Replacements in a nanobody against an AP2-like integrase domain

The target is an AP2-like integrase N-terminal domain-containing protein from Eubacteriales.

Target sequence: MVYKDSKNGKYRGCFSAGGKRVKLKYWNTPEEAFTEYKTVKEKIIKEYAERYRGQIDEKVYNAMMEWEIEITD

Starting nanobody, numbered sequentially along the chain: QVQLVESGGGLVQAGGSLRLSCAASGFTSNIIAIRWYRQAPGKEREWVAAIEIKNGGTYYADSVKGRFTISRDNAKNTVYLQMNSLKPEDTAVYYCNVISLGFDITLREYWGQGTQVTVSA

Computed backbone of the complex, before any changes:
Amino acid sequence: MVYKDSKNGKYRGCFSAGGKRVKLKYWNTPEEAFTEYKTVKEKIIKEYAERYRGQIDEKVYNAMMEWEIEITD
Amino acid sequence: QVQLVESGGGLVQAGGSLRLSCAASGFTSNIIAIRWYRQAPGKEREWVAAIEIKNGGTYYADSVKGRFTISRDNAKNTVYLQMNSLKPEDTAVYYCNVISLGFDITLREYWGQGTQVTVSA
Repeated sequence: MVYKDSKNGKYRGCFSAGGKRVKLKYWNTPEEAFTEYKTVKEKIIKEYAERYRGQIDEKVYNAMMEWEIEITD
Repeated sequence: QVQLVESGGGLVQAGGSLRLSCAASGFTSNIIAIRWYRQAPGKEREWVAAIEIKNGGTYYADSVKGRFTISRDNAKNTVYLQMNSLKPEDTAVYYCNVISLGFDITLREYWGQGTQVTVSA
């Protein structure tokens, strides 16, 4: 998700992947932070889809490869 | 709390119809697909049908194609299985199944308790 840092007033994307916390760059607007968040998270989802290949059915694999991160208001 | 609640099972004569519902609630993560499985007495659980949430794609096991239709209420995470032209061979406990993509990019699978469908000759 995109968060506002209370100390600097800037925005960043944060999420977890594989038990590790991922903290992205600071941006002046939430829209800029979301653009980075979407790009990075979609890339990681595709990497995980490849790790699961052979363990999940093809339809689930394709859904992950085509996944589009959406902004939640 | 994540919940899957199946309903709509019952006893029906061969050639009849039933409509199963699966209400999925408490999901804060992204649902990839909602699926139906069934298990007849003495048999392994088998896949029946699936709907992909993002694209609406529907898929069926060969044994039910043309007779069963999976659909979704877009306003809710509720999925239906319309079962027509029922045969005694369709007798089973029907399970709703959800596969979701957690915010931590972990695949998670959830099962309902099942609903009994009995088709009499």

All structures and binding effects here are computed rather than measured, and may be mistaken.

Problem: Is the N30S/F103K/L107V variant predicted to bind more tightly than the starting nanobody, our initial reference?

Solution: No, far less tightly. In the reference, N30 in CDR1 rests on target W67. In CDR3, the F103 backbone hydrogen-bonds to target K41, and L107 nestles among target Y52, I56, V60 and M64. The variant cannot be placed reliably. Valine may fall short of that hydrophobic patch, but no replacement is isolated.

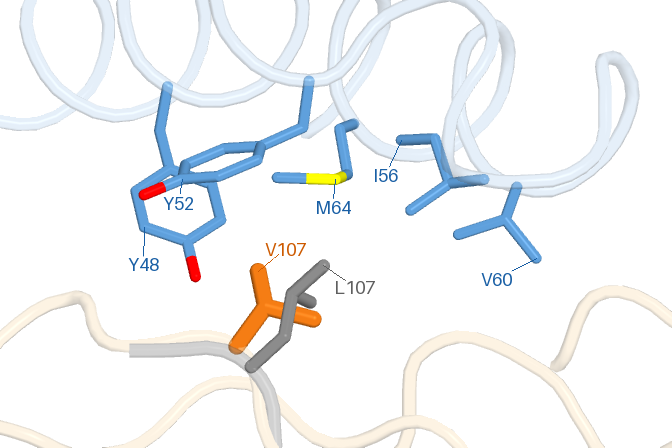
L107V beside target Y52, I56, V60 and M64, with the old side chain gray, the new one orange and target residues blue. The close-ups each come from a single predicted structure, whose polar contacts are dashed; the text counts only contacts that most of the models share.

Problem: Would I105H, in CDR3, be expected to mature affinity?

Solution: No, predicted affinity erodes sharply. I105 lies against K41, I44, I45 and Y48 on a target helix, whereas histidine yields no dependable complex. Its flat, polar ring probably suits this largely greasy surface poorly.

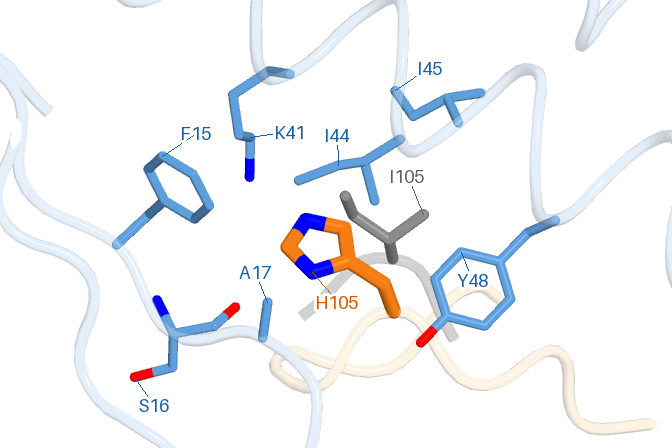
I105H with target K41, I44, I45 and Y48.

Problem: My colleague expects T106S, in CDR3, to bind more poorly than the reference. Is that true?

Solution: No, predicted binding is comparable. Threonine and serine both just graze target Y52, so the lost methyl group seems to contribute little. The reference keeps T106.

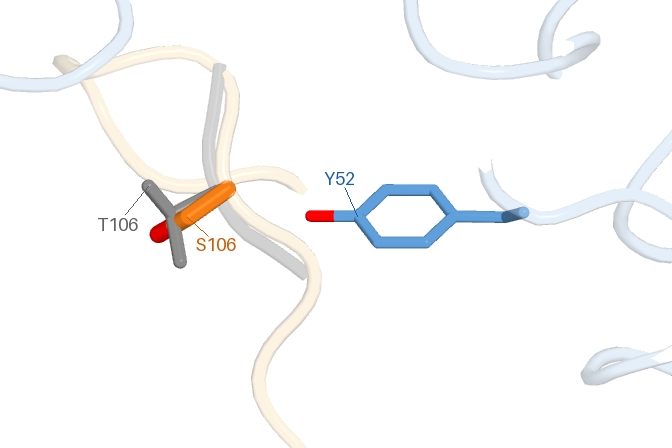
T106S with target Y52.

Problem: Would the nanobody be expected to bind better or worse after K54N, in CDR2?

Solution: Much worse, apparently. K54 lies along target W67, hydrogen-bonds to the backbone of target E68 and forms a salt bridge with target E70. The variant has no trustworthy placement, plausibly because asparagine lacks both the reach and the positive charge for this acidic loop.

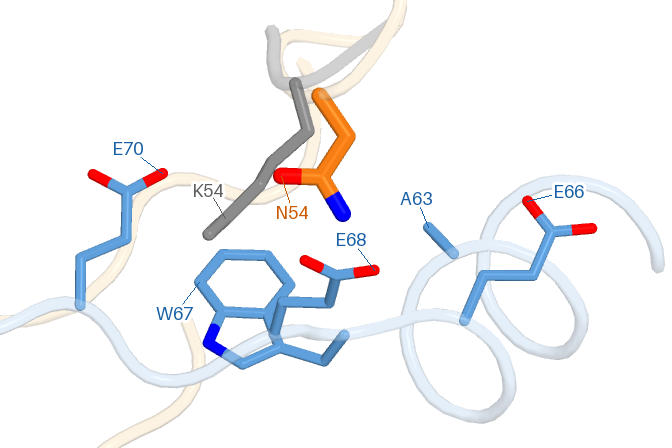
K54N overlaid on the reference pose, with target W67, E68 and E70.

Problem: What consequence does F103P, in CDR3, have for predicted binding?

Solution: Essentially none. The backbone hydrogen bond from F103 to target K41 gives way to glancing contact with target S16 and K41. Neither that bond nor the aromatic ring appears essential. The reference keeps F103.

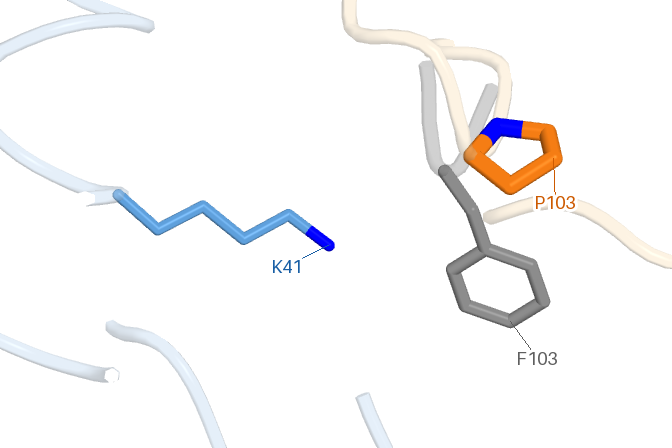
F103P with target K41.

Problem: Is the L107F variant predicted to bind more tightly than the reference?

Solution: No, much less tightly. Leucine fits against target Y52, I56, V60 and M64, while phenylalanine leaves the binding arrangement uncertain. Both are hydrophobic, so size or shape is the likelier difficulty.

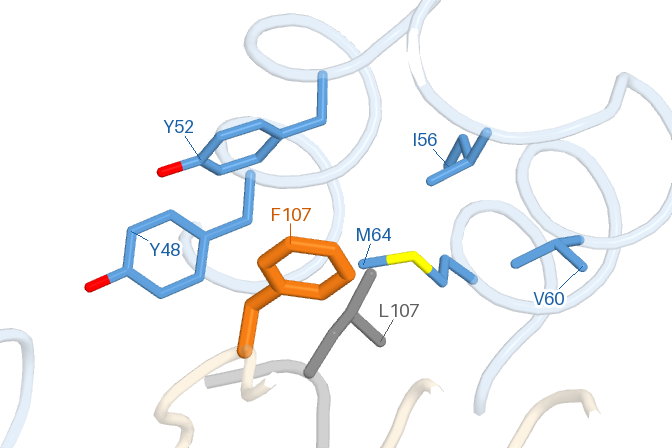
L107F with target Y52, I56, V60 and M64.

Problem: Would N55D, in CDR2, count as affinity-maturing in the predictions?

Solution: No, predicted affinity falls steeply. N55 makes no persistent contact with the target, yet the variant has no reliable placement. The contacts do not explain this, though added negative charge near target E66 could be unwelcome.

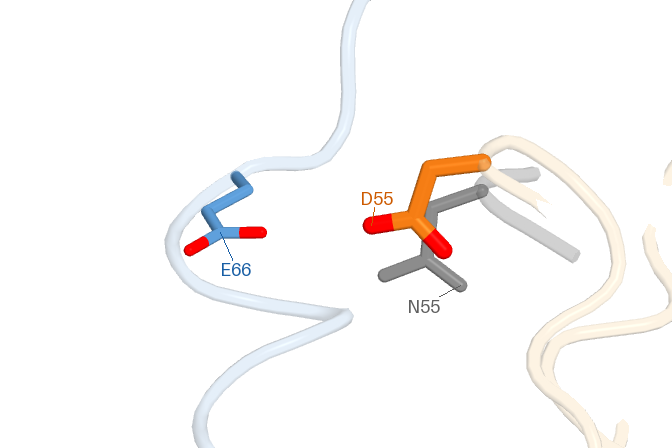
N55D with target E66.

Problem: Is my colleague right to predict that I99L/I105R/T106A, all in CDR3, binds more poorly than the reference?

Solution: Yes, predicted binding is weaker. In the reference, I99 meets target V60, I105 covers the helical surface around target I44 and I45, and T106 brushes target Y52. No convincing complex emerges for the variant. Charged arginine on a greasy surface is a suspect, but the replacements cannot be separated.

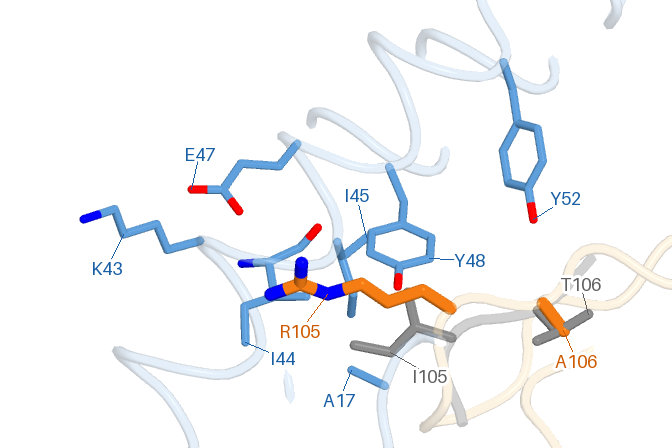
I105R/T106A overlaid on the reference pose, with target I44, I45, Y48 and Y52.

Problem: Should the nanobody bind better or worse after L107I, according to the predictions?

Solution: Far worse. Leucine's fit against target Y52, I56, V60 and M64 gives way to an unresolved arrangement. Isoleucine is the same size but branches closer to the backbone, which may disturb the fit in this version of the nanobody.

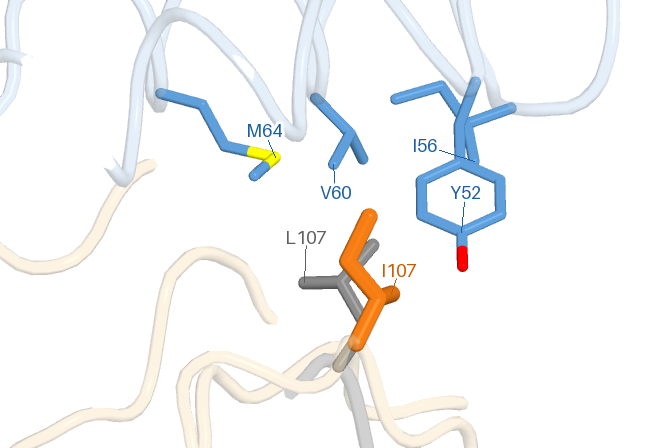
L107I with target Y52, I56, V60 and M64.

Problem: What does N30F, in CDR1, do to predicted binding?

Solution: It becomes much weaker. N30 sits against target W67, and the variant cannot be positioned with confidence. An aromatic ring might seem a natural partner for tryptophan, but there may be too little room for it.

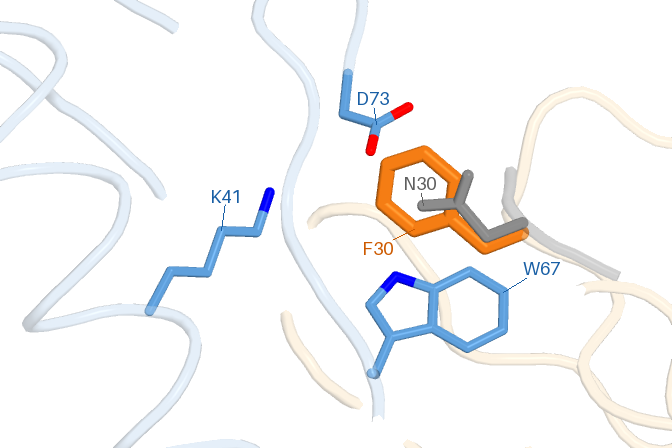
N30F with target K41, W67 and D73.

Problem: Is the I99L/L101Y/D104N variant, altered only in CDR3, expected to bind more tightly than the reference?

Solution: No, far less tightly. In the reference, I99 touches target V60, L101 spans target I45 and W67, and D104 rests on target S16. The variant lacks a dependable placement. Tyrosine could crowd the space that L101 fills, although the other replacements may matter as much.

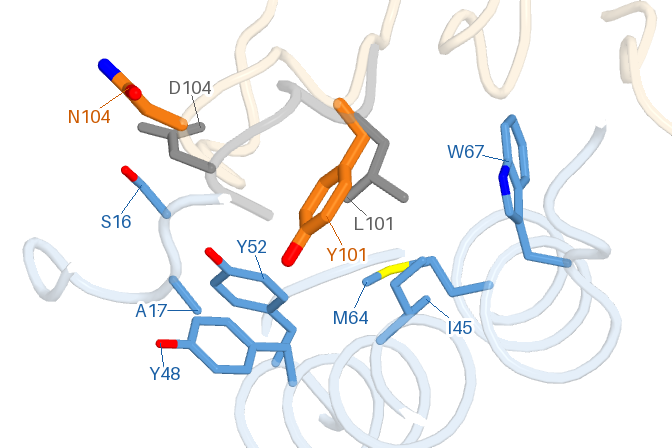
L101Y/D104N overlaid on the reference pose, with target S16, I45 and W67.

Problem: Would Y59W, in CDR2, be expected to mature affinity?

Solution: Yes, predicted affinity rises. Both rings lie against target K59, and the broader tryptophan may cover the lysine's hydrocarbon stem better. Elsewhere, nanobody D104 gains a backbone-to-backbone hydrogen bond with target G18. Y59W is carried into the reference.

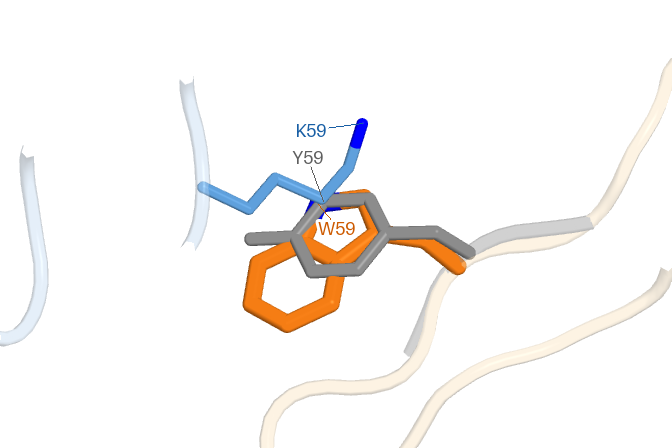
Y59W with target K59.

Problem: My colleague thinks T106V will bind more poorly than the reference. Do the predictions agree?

Solution: No, it is predicted to bind more strongly. Threonine skims target Y52, and valine skims both Y52 and target G18. The backbone bond from nanobody F103 to target K41 also returns. Such light contacts explain little, but exchanging a hydroxyl for a methyl may help seat the loop. The reference now carries Y59W/T106V.

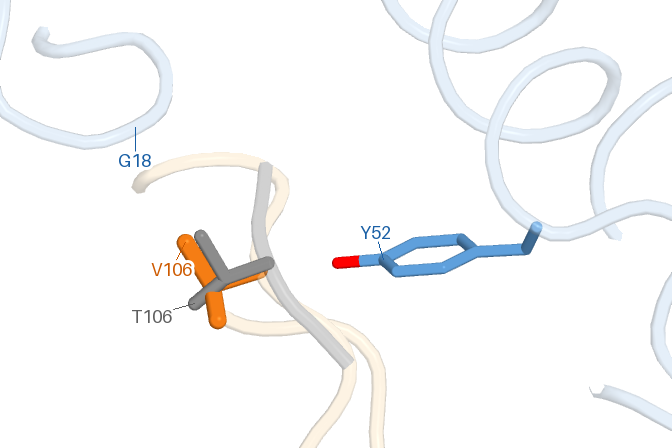
T106V with target G18 and Y52.

Problem: Would predicted binding be better or worse after R35N/I105K/L107Q?

Solution: Much worse. In the reference, R35 in CDR1 forms a salt bridge with target D57, I105 reaches target F15 as well as the helix, and L107 fills its hydrophobic patch. The variant's position is unresolved. Losing a charge pair while making both greasy side chains polar offers several plausible causes.

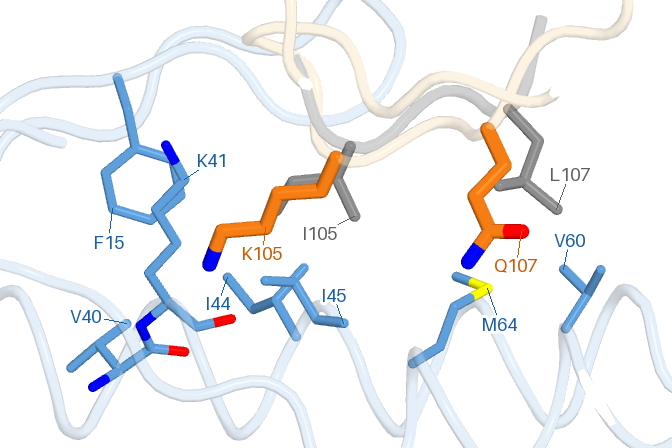
I105K/L107Q overlaid on the reference pose, with target F15, I44, I45, V60 and M64.

Problem: What consequence is D104H, in CDR3, expected to have for binding?

Solution: Predicted binding weakens greatly. D104 rests on target S16 and bonds through its backbone to target G18, while histidine gives no credible complex. It could in principle make the same backbone bond, so its bulk or the lost charge may be responsible.

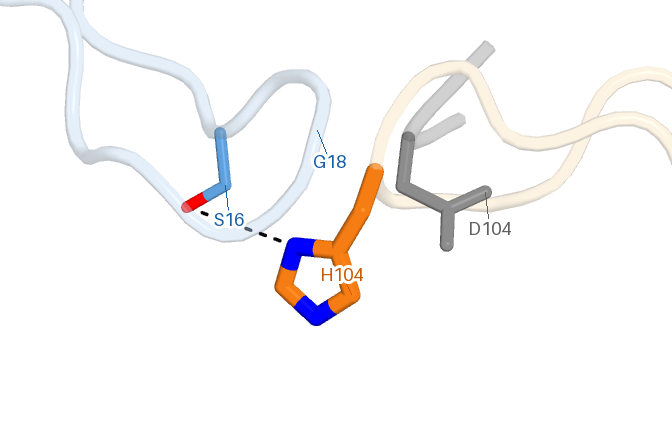
D104H with target S16 and G18.

Problem: Is the K54P/D104Y/I105N variant predicted to bind more tightly than the reference?

Solution: No, much less tightly. In this reference K54 only brushes target E68, while D104 adjoins target S16 and G18 and I105 holds its hydrophobic site. The variant has no secure placement. Proline could distort CDR2, tyrosine adds bulk and asparagine adds polarity, but their effects are entangled.

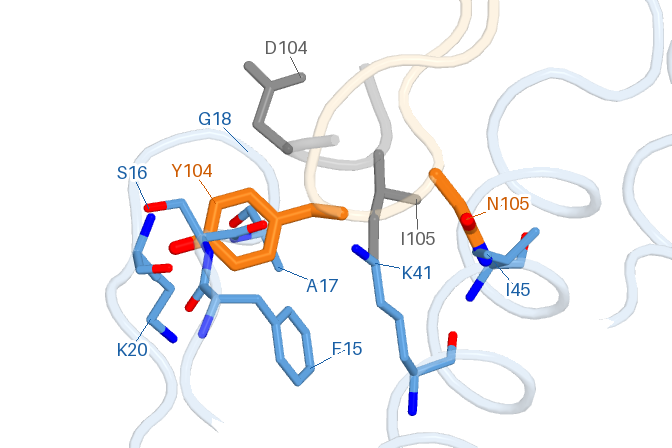
D104Y/I105N overlaid on the reference pose, with target F15, S16, G18 and I45.

Problem: Would I32M/I105F/L107R be considered affinity-maturing in the predictions?

Solution: No, predicted affinity drops sharply. I32 in CDR1 contacts target V60 and W67, alongside the patches occupied by I105 and L107. With all three replaced, the arrangement is uncertain. Larger side chains may overfill these sites, and arginine brings charge to a hydrophobic one, but none is tested alone.

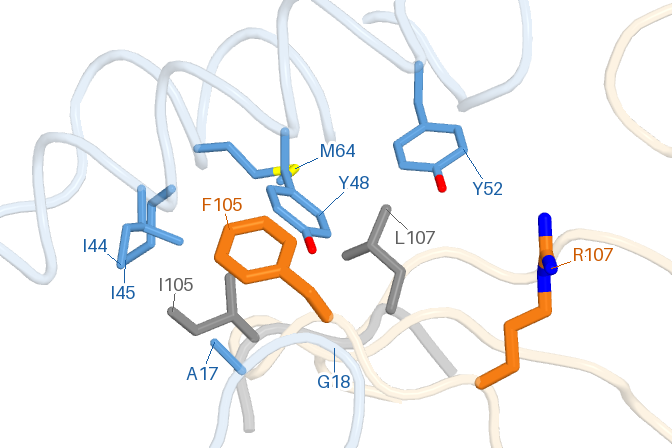
I105F/L107R with target I44, I45, Y48, Y52 and M64.

Problem: Is it true, as my colleague predicts, that F103L/D104E/L107N binds more poorly than the reference?

Solution: Yes, predicted binding is far weaker. The reference has backbone bonds from F103 to target K41 and from D104 to target G18, plus the hydrophobic contacts of L107. The variant cannot be placed reliably. Since position 103 tolerates proline in an earlier trial, the other replacements are likelier causes, though this is unproven.

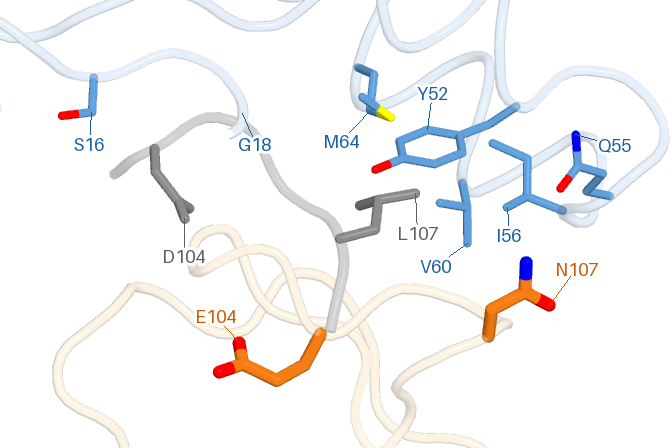
D104E/L107N overlaid on the reference pose, with target S16, G18, Y52 and M64.

Problem: Would the nanobody be expected to bind better or worse after R35Y/G57R/L107I?

Solution: Better, and all three are carried forward. Y35 trades arginine's salt bridge with target D57 for a hydrogen bond, and also lies against target D57, K59 and V60. Nanobody position 57, in CDR2, makes no lasting contact as glycine or arginine. I107 retains target Y52 and M64 but loses I56 and V60. Nanobody A50 now meets target K59, and nanobody E52 meets target A63, although it approaches the like-charged target E66.

L107I alone fares badly in an earlier reference, so its effect seems to depend on context. Tyrosine may compensate by covering target V60, but no single replacement can take the credit.

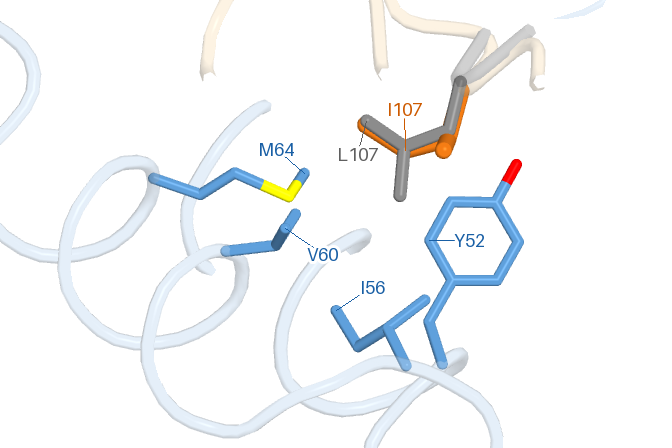
L107I with target Y52, I56, V60 and M64.

The best design overall is R35Y/G57R/Y59W/T106V/L107I. It is predicted to bind far better than the start, with moderate confidence in its interface.

Final sequence: QVQLVESGGGLVQAGGSLRLSCAASGFTSNIIAIYWYRQAPGKEREWVAAIEIKNGRTWYADSVKGRFTISRDNAKNTVYLQMNSLKPEDTAVYYCNVISLGFDIVIREYWGQGTQVTVSA

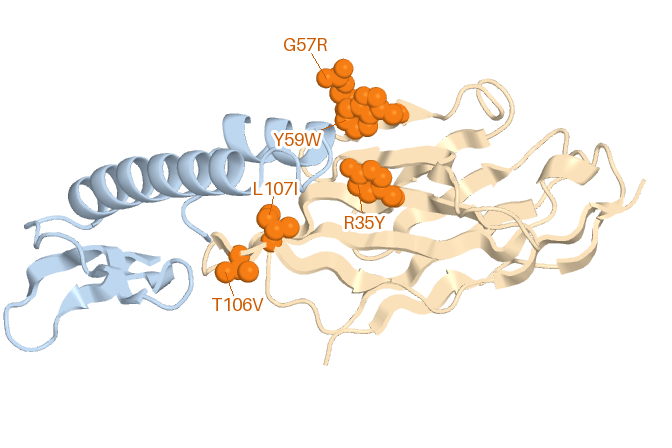
The final complex, with the target pale blue, the nanobody pale orange and side chains differing from the start as orange spheres.

Against this target, the predictions favor aliphatic side chains on the hydrophobic surface: I105 against target F15 and the helix from K41 to Y48, L101 between target I45 and W67, and I32 and I99 on target V60. Position 107 suits leucine, or isoleucine in the final combination. Around these, they favor W59 on target K59, V106 near target Y52, K54 toward target E68 and E70, and D104 beside target S16 and G18. Y35 serves target D57 in the final design, while position 103 appears more forgiving.

The predictions argue against polar, charged or aromatic side chains at nanobody positions 105 and 107, bulky rings at 30 and 104, asparagine at 54 and aspartate at 55.